# Substitutions in a nanobody directed at a phage tail protein

The target is a phage tail protein from a Caulobacteraceae bacterium, possibly a single domain of it.

Target sequence: MNLASKILAIKLKEETMSVPEWDAIIGIREMNVEQRLRFAEDAKKWPAVAMVRLLITCAFDPETGKPLFEQAHHDSLLQQPGAVVDRIVTEICRISGLGTAESEAAEKN

Starting nanobody (VHH): QVQLQESGGGLVQPGGSLRLSCAASGSSISDYVLGWYRQPPGKQREWVATIFLERLRFYADSVKGRFAISRDNAKNTVYLQMNDLKPEDTAVYYCNASRGYSRSWGQGTQVTVSS

Numbering runs sequentially along each chain rather than following an antibody scheme. The site is mostly helical. The binder's CDR2 runs past target Phe39, Met51, Asp86 and Thr100, while CDR1, CDR3 and framework residues Tyr37 and Trp47 meet the target stretch from Lys44 to Val49.

All structures and binding effects here are inferred by computation, not observed. Each variant is compared with the parent, the best design so far.

## Variant 1

With Leu53 to Gly, Glu54 to Asp, Gly100 to Phe and Arg103 to Tyr, the binder is predicted to bind far more loosely. No reliable pose emerges. Glycine removes the CDR2 side chain resting on target Met51, Gly82 and Asp86, and aspartate keeps a negative charge near Asp86. In CDR3, both new rings may be hard to accommodate near target Trp46.

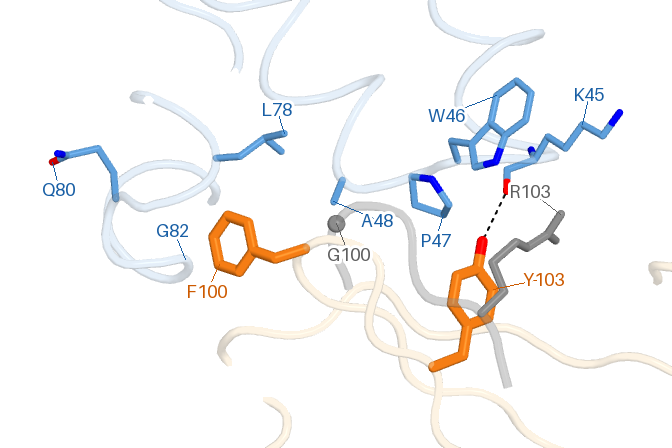
Binder Gly100 to Phe and Arg103 to Tyr near target Lys45, Trp46 and Leu78, with old side chains gray, new ones orange and target residues blue. The close-ups each come from a single predicted structure, whose polar contacts are dashed; the discussion ignores those that don't recur across predictions.

## Variant 2

Leu53 to Gln in CDR2 and Arg99 to Lys in CDR3 greatly decrease computed affinity. The complex cannot be modelled with confidence. Glutamine puts a polar group where leucine meets target Met51, while binder Arg99 only grazes target Ala48. These contacts do not settle the cause.

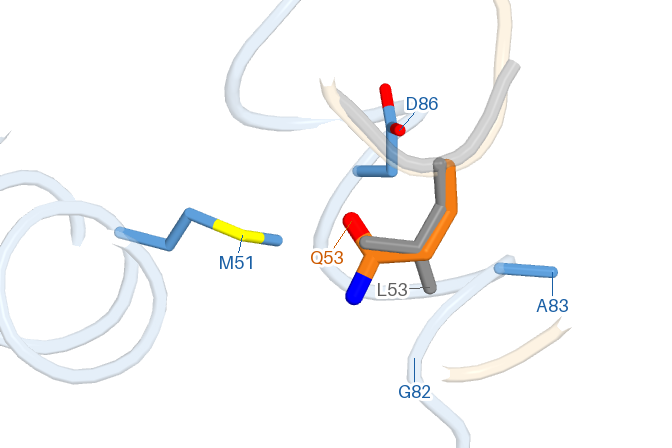
Binder Leu53 to Gln beside target Met51, Gly82 and Asp86.

## Variant 3

Phe52 to Gly and Glu54 to Leu, both in CDR2, are expected to make the binder far inferior to the parent. Its placement is uncertain. Leucine removes a like charge near target Asp86, but glycine gives up the ring against target Met51 and may loosen the loop in this setting.

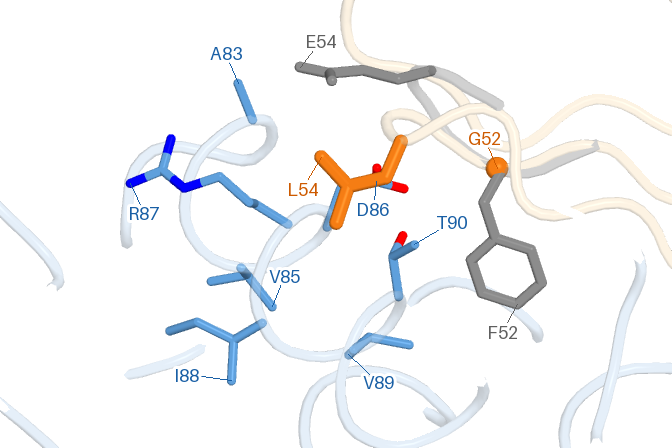
Binder Glu54 to Leu and Phe52 to Gly, laid onto the parent's pose near target Asp86 and Arg87.

## Variant 4

Carrying Val33 to His in CDR1 and Phe58 to His in CDR2, the binder is predicted to hold the target much more loosely. No dependable pose results. In the parent, valine sits on target Pro47 and phenylalanine on target Phe39, Leu98 and Gly99. Polar histidine plausibly suits these nonpolar surfaces poorly.

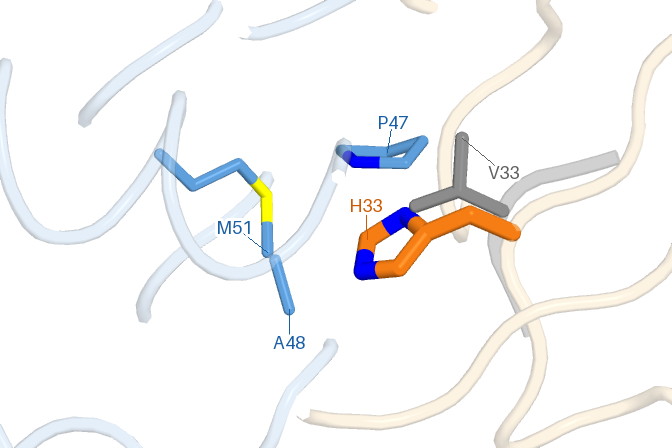
Binder Val33 to His near target Pro47, Ala48 and Met51.

## Variant 5

Glu54 to Gln, Arg55 to Phe and Tyr59 to Phe in CDR2, with Arg99 to Ser in CDR3, sharply lower predicted affinity. The binding arrangement is unresolved. Glutamine should relieve repulsion from target Asp86, and the other replaced residues only brush the target, so the old contacts do not explain the loss.

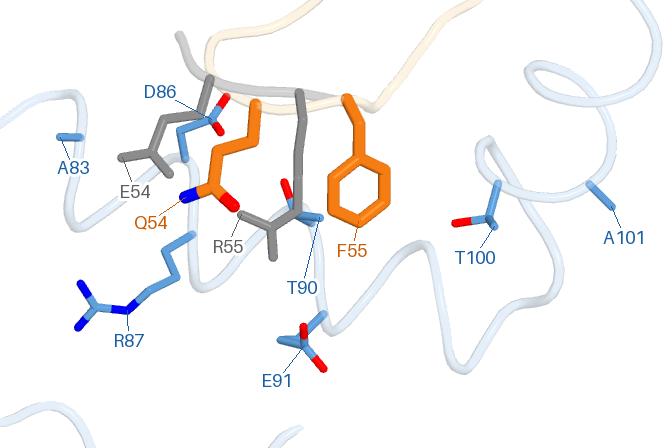
Binder Arg55 to Phe and Glu54 to Gln near target Asp86, Thr90 and Glu91.

## Variant 6

Leu56 to Asp and Phe58 to Tyr in CDR2 leave the binder far behind the parent in modelled binding. There is no trustworthy pose. Aspartate brings a charge to where leucine lies against target Cys93, and tyrosine adds a hydroxyl near target Phe39 and Leu98. Burying either polar group could be costly.

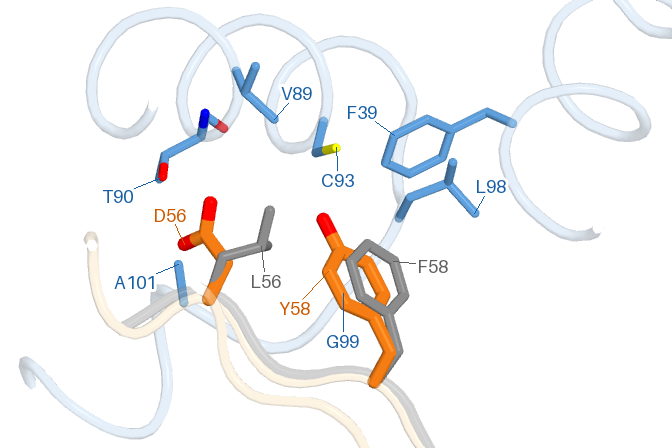
Binder Leu56 to Asp and Phe58 to Tyr, laid onto the parent's pose near target Phe39, Cys93 and Leu98.

## Variant 7

With Thr50 to Asp and Phe58 to Leu in CDR2, and Ser98 to Asp and Tyr101 to Ser in CDR3, predicted binding is looser. Binder Asp50 reaches target Pro47, and binder Asp98 gains a hydrogen bond to the target's Ala48 backbone. However, binder Leu58 keeps only target Phe39, binder Ser101 loses target Val49, and binder Arg57 loses its backbone bond to target Thr100. The losses apparently outweigh the gains.

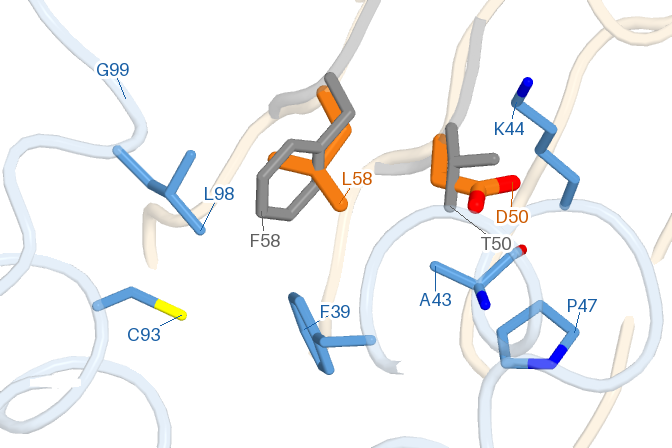
Binder Phe58 to Leu and Thr50 to Asp near target Phe39, Pro47 and Leu98.

## Variant 8

Leu53 to Tyr in CDR2 and Arg103 to Gln in CDR3 decrease computed affinity. Tyrosine reproduces leucine's contacts. Glutamine keeps the hydrogen bond to the target's Lys45 backbone and the contact with Trp46, but no longer lies against Lys45. Binder Arg57 trades its backbone bond to target Thr100 for a salt bridge with target Glu107. These mixed shifts offer no single explanation.

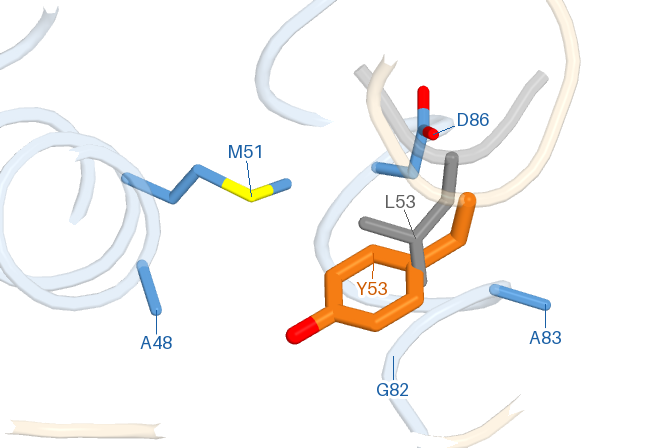
Binder Leu53 to Tyr beside target Met51, Gly82 and Asp86.

## Variant 9

Phe58 to Met in CDR2 and Arg99 to Phe in CDR3 are expected to make the binder inferior to the parent. The pose is indeterminate. A flexible chain replaces the ring against target Phe39, and an aromatic replaces a charge at the interface edge near target Ala48. Their effects cannot be separated.

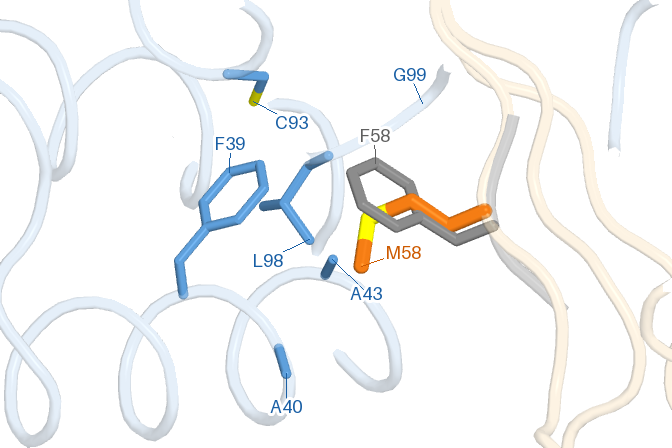
Binder Phe58 to Met near target Phe39, Cys93 and Leu98.

## Variant 10

With Val33 to Met in CDR1, Thr50 to Phe and Arg55 to Ala in CDR2, and Tyr101 to His in CDR3, modelled binding is far looser. The binder finds no convincing placement. The larger residues at 33 and 50 may crowd target Pro47, while histidine offers target Val49 less nonpolar surface than tyrosine.

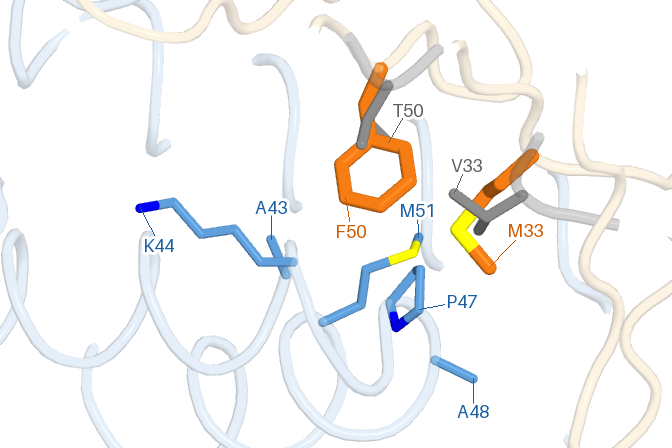
Binder Val33 to Met and Thr50 to Phe near target Lys44, Pro47 and Met51.

## Variant 11

Phe52 to Tyr in CDR2 and Arg103 to Gln in CDR3 increase predicted affinity. Binder Tyr52 keeps target Met51, adds contact with Pro47 and hydrogen-bonds to the Pro47 backbone, presumably through its hydroxyl. Binder Gln103 behaves as in variant 8, and binder Tyr101 now reaches target His74. The new bond is a plausible contributor, though neither substitution is tested alone. This variant becomes the parent.

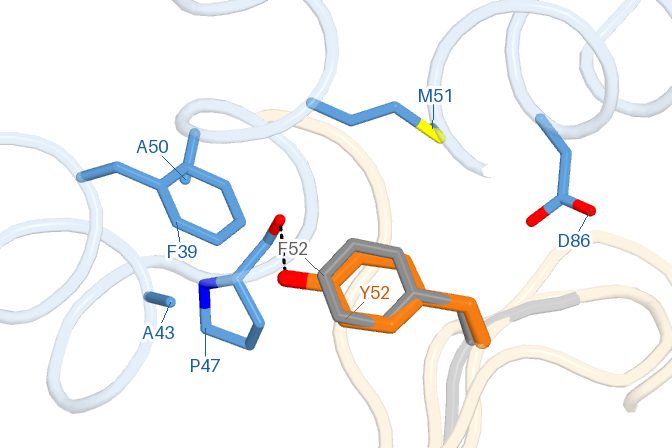
Binder Phe52 to Tyr near target Pro47 and Met51.

## Variant 12

Tyr101 to Phe and Gln103 to Ser in CDR3 make the binder far inferior to the new parent in computed binding. No firm pose is obtained. Position 101 loses its hydroxyl amid target Trp46, Val49, His74 and Leu78, and serine may be too short to reach the target's Lys45 backbone.

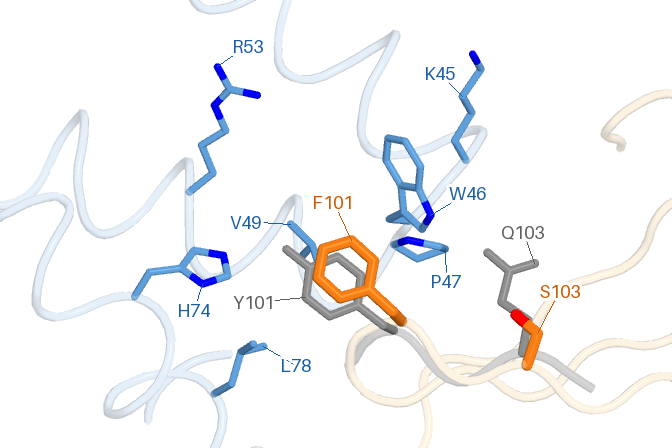
Binder Tyr101 to Phe and Gln103 to Ser near target Lys45, Trp46 and His74.

## Variant 13

Given Val33 to Ala in CDR1, Arg57 to Phe in CDR2, and Ser98 to Leu and Tyr101 to Asp in CDR3, the binder is predicted to bind much more loosely. Its position is again unresolved. Alanine offers target Pro47 less surface, leucine may crowd it, and phenylalanine replaces a residue backbone-bonded to target Thr100. Aspartate probably suits the largely nonpolar patch around target Val49 poorly.

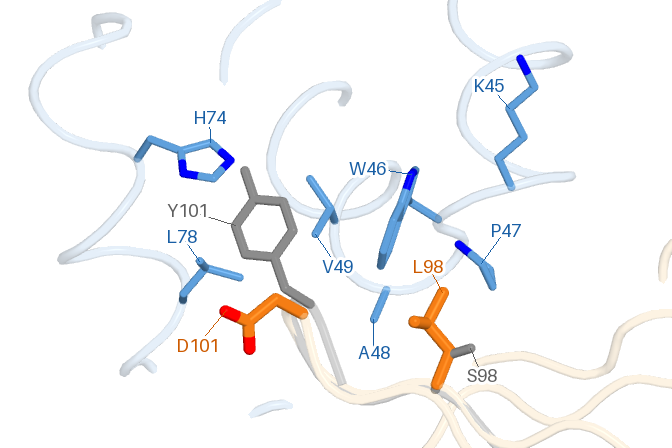
Binder Tyr101 to Asp and Ser98 to Leu, laid onto the parent's pose near target Trp46, Pro47 and Val49.

## Variant 14

Tyr52 to Phe and Leu53 to Ile in CDR2 reduce computed affinity. Binder Phe52 touches target Phe39 and Met51 but loses Pro47 and its hydrogen bond. Isoleucine keeps leucine's contacts and adds target Met51, while binder Tyr101 leaves target Trp46. This fits a useful hydroxyl on the ring at 52, without isolating it.

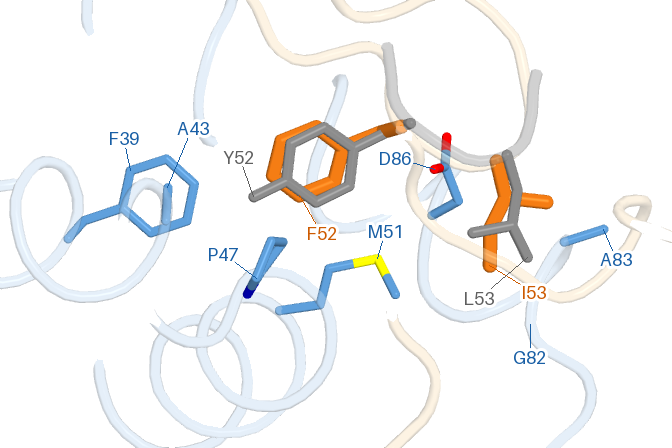
Binder Tyr52 to Phe and Leu53 to Ile near target Pro47, Met51 and Asp86.

## Variant 15

Leu53 to Met in CDR2 and Gly100 to Arg in CDR3 are expected to leave the binder far inferior to the parent. Methionine adds target Met51, and arginine reaches target Leu78 and Gln79. Binder Tyr101 gains a hydrogen bond to target His74 but leaves Trp46, and binder Arg57 loses its bond to target Thr100. As in variant 1, bulk at binder position 100 may disturb CDR3.

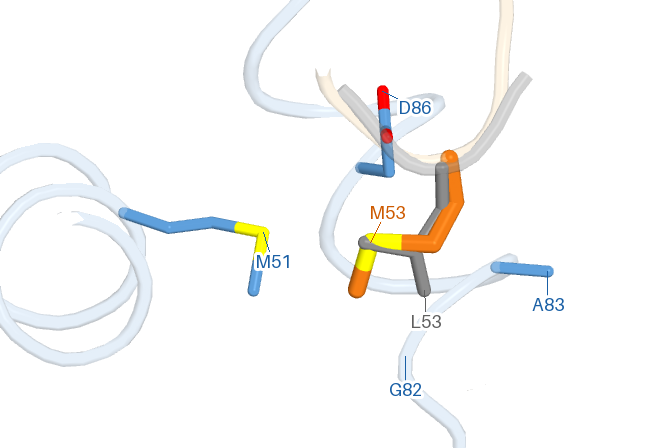
Binder Leu53 to Met beside target Met51, Gly82 and Asp86.

## Variant 16

With Glu54 to Leu in CDR2 and Ser98 to Asn in CDR3, the binder is predicted to bind more tightly. Leucine removes the like charge near target Asp86 and settles against Asp86 and Arg87. Asparagine stays on target Pro47 and adds a hydrogen bond to the Ala48 backbone, as aspartate did in variant 7. Either may help, and both carry forward in the new parent.

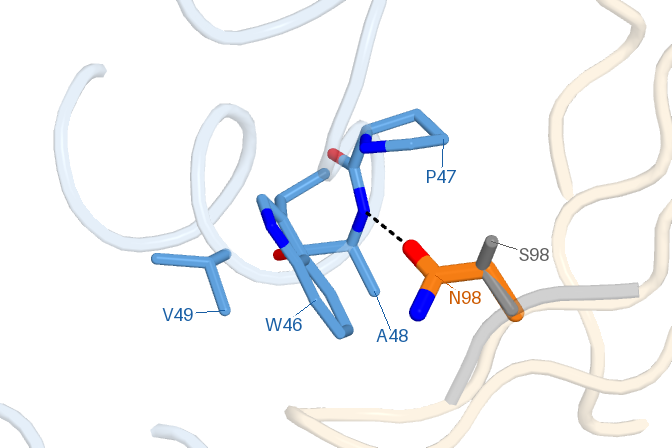
Binder Ser98 to Asn beside target Pro47 and Ala48.

## Variant 17

Tyr52 to Gly, Leu53 to Gln, Arg57 to Leu and Phe58 to Leu, all in CDR2, raise computed affinity. Much is surrendered: glycine loses target Pro47 and Met51, binder Leu57 loses the bonds to target Thr100 and Glu107, and binder Leu58 retains only target Phe39. Binder Gln53 keeps target Gly82 and its backbone bond to Asp86.

In exchange, binder Thr50 meets target Pro47, and binder Leu54 gains target Ala83 and a backbone bond to Asp86. The loop seems to reseat as a unit, which could explain why Gly52, Gln53 and Leu58 fared differently in earlier combinations. This variant becomes the parent.

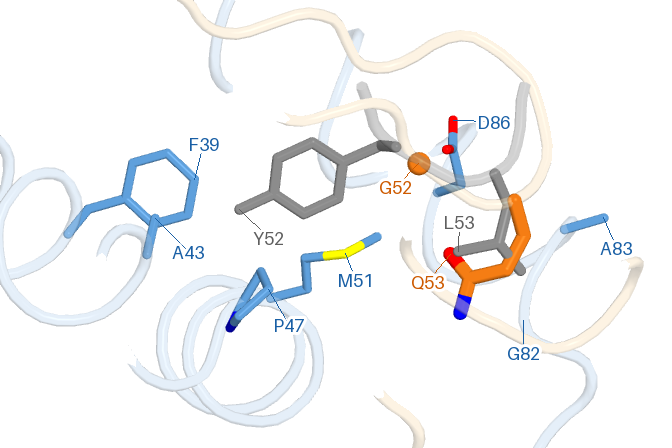
Binder Leu53 to Gln and Tyr52 to Gly near target Met51, Gly82 and Asp86.

## Variant 18

Gly52 to Phe, Gln53 to Phe, Leu54 to Gly and Leu57 to Arg in CDR2 make the binder far inferior to the parent in predicted binding. Both rings reach target Met51, and arginine restores the salt bridge to target Glu107. However, glycine loses side-chain contact with target Ala83, Asp86 and Arg87. Binder Arg55 loses target Thr90 and its backbone bond to Asp86, and binder Leu56 leaves Met51. The rings may displace the loop.

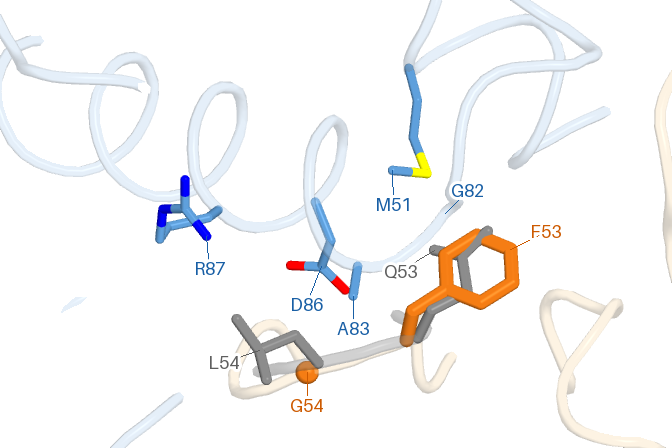
Binder Gln53 to Phe and Leu54 to Gly near target Met51, Asp86 and Arg87.

## What the predictions favor

The best design is variant 17, which builds on variants 11 and 16. It has a confidently modelled interface and is predicted to bind far better than the starting nanobody.

Final sequence: QVQLQESGGGLVQPGGSLRLSCAASGSSISDYVLGWYRQPPGKQREWVATIGQLRLLLYADSVKGRFAISRDNAKNTVYLQMNDLKPEDTAVYYCNANRGYSQSWGQGTQVTVSS

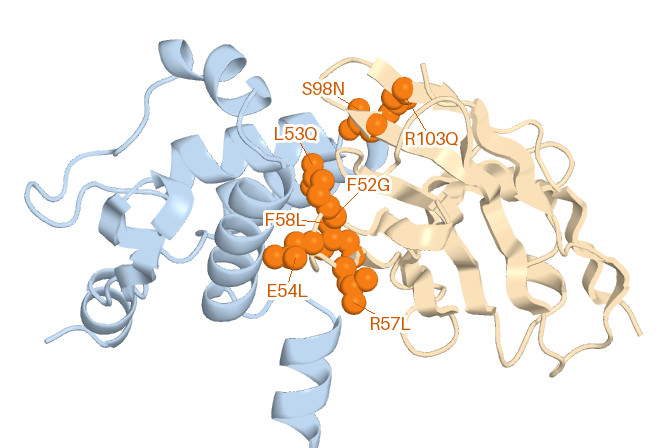
The final complex, with the target pale blue, the binder pale orange and side chains that differ from the start as orange spheres.

The predictions favor a CDR2 whose backbone, from binder position 53 through 56, hydrogen-bonds to target Asp86. Leucines support it: binder Leu54 on target Ala83 and Arg87, Leu56 on target Met51 and Val89, and Leu58 on target Phe39. Glycine at binder position 52 suits this arrangement, but only in combination with its neighbors.

Around target Pro47, the models favor modest side chains such as binder Val33 and Thr50, plus polar groups that reach the target's backbone: binder Tyr37 to Lys44, Gln103 to Lys45 and Asn98 to Ala48. Binder Trp47 covers target Lys44. Binder Tyr101 lies against target Trp46, Val49, His74 and Leu78 and hydrogen-bonds to Arg53, and every variant replacing it ranks lower.

The predictions argue against acidic residues at binder positions 54, 56 and 101, and against bulk at 33 and 100. Since substitutions always come in groups, these preferences remain inferences, and added contacts help little if the rest of a loop loses its fit.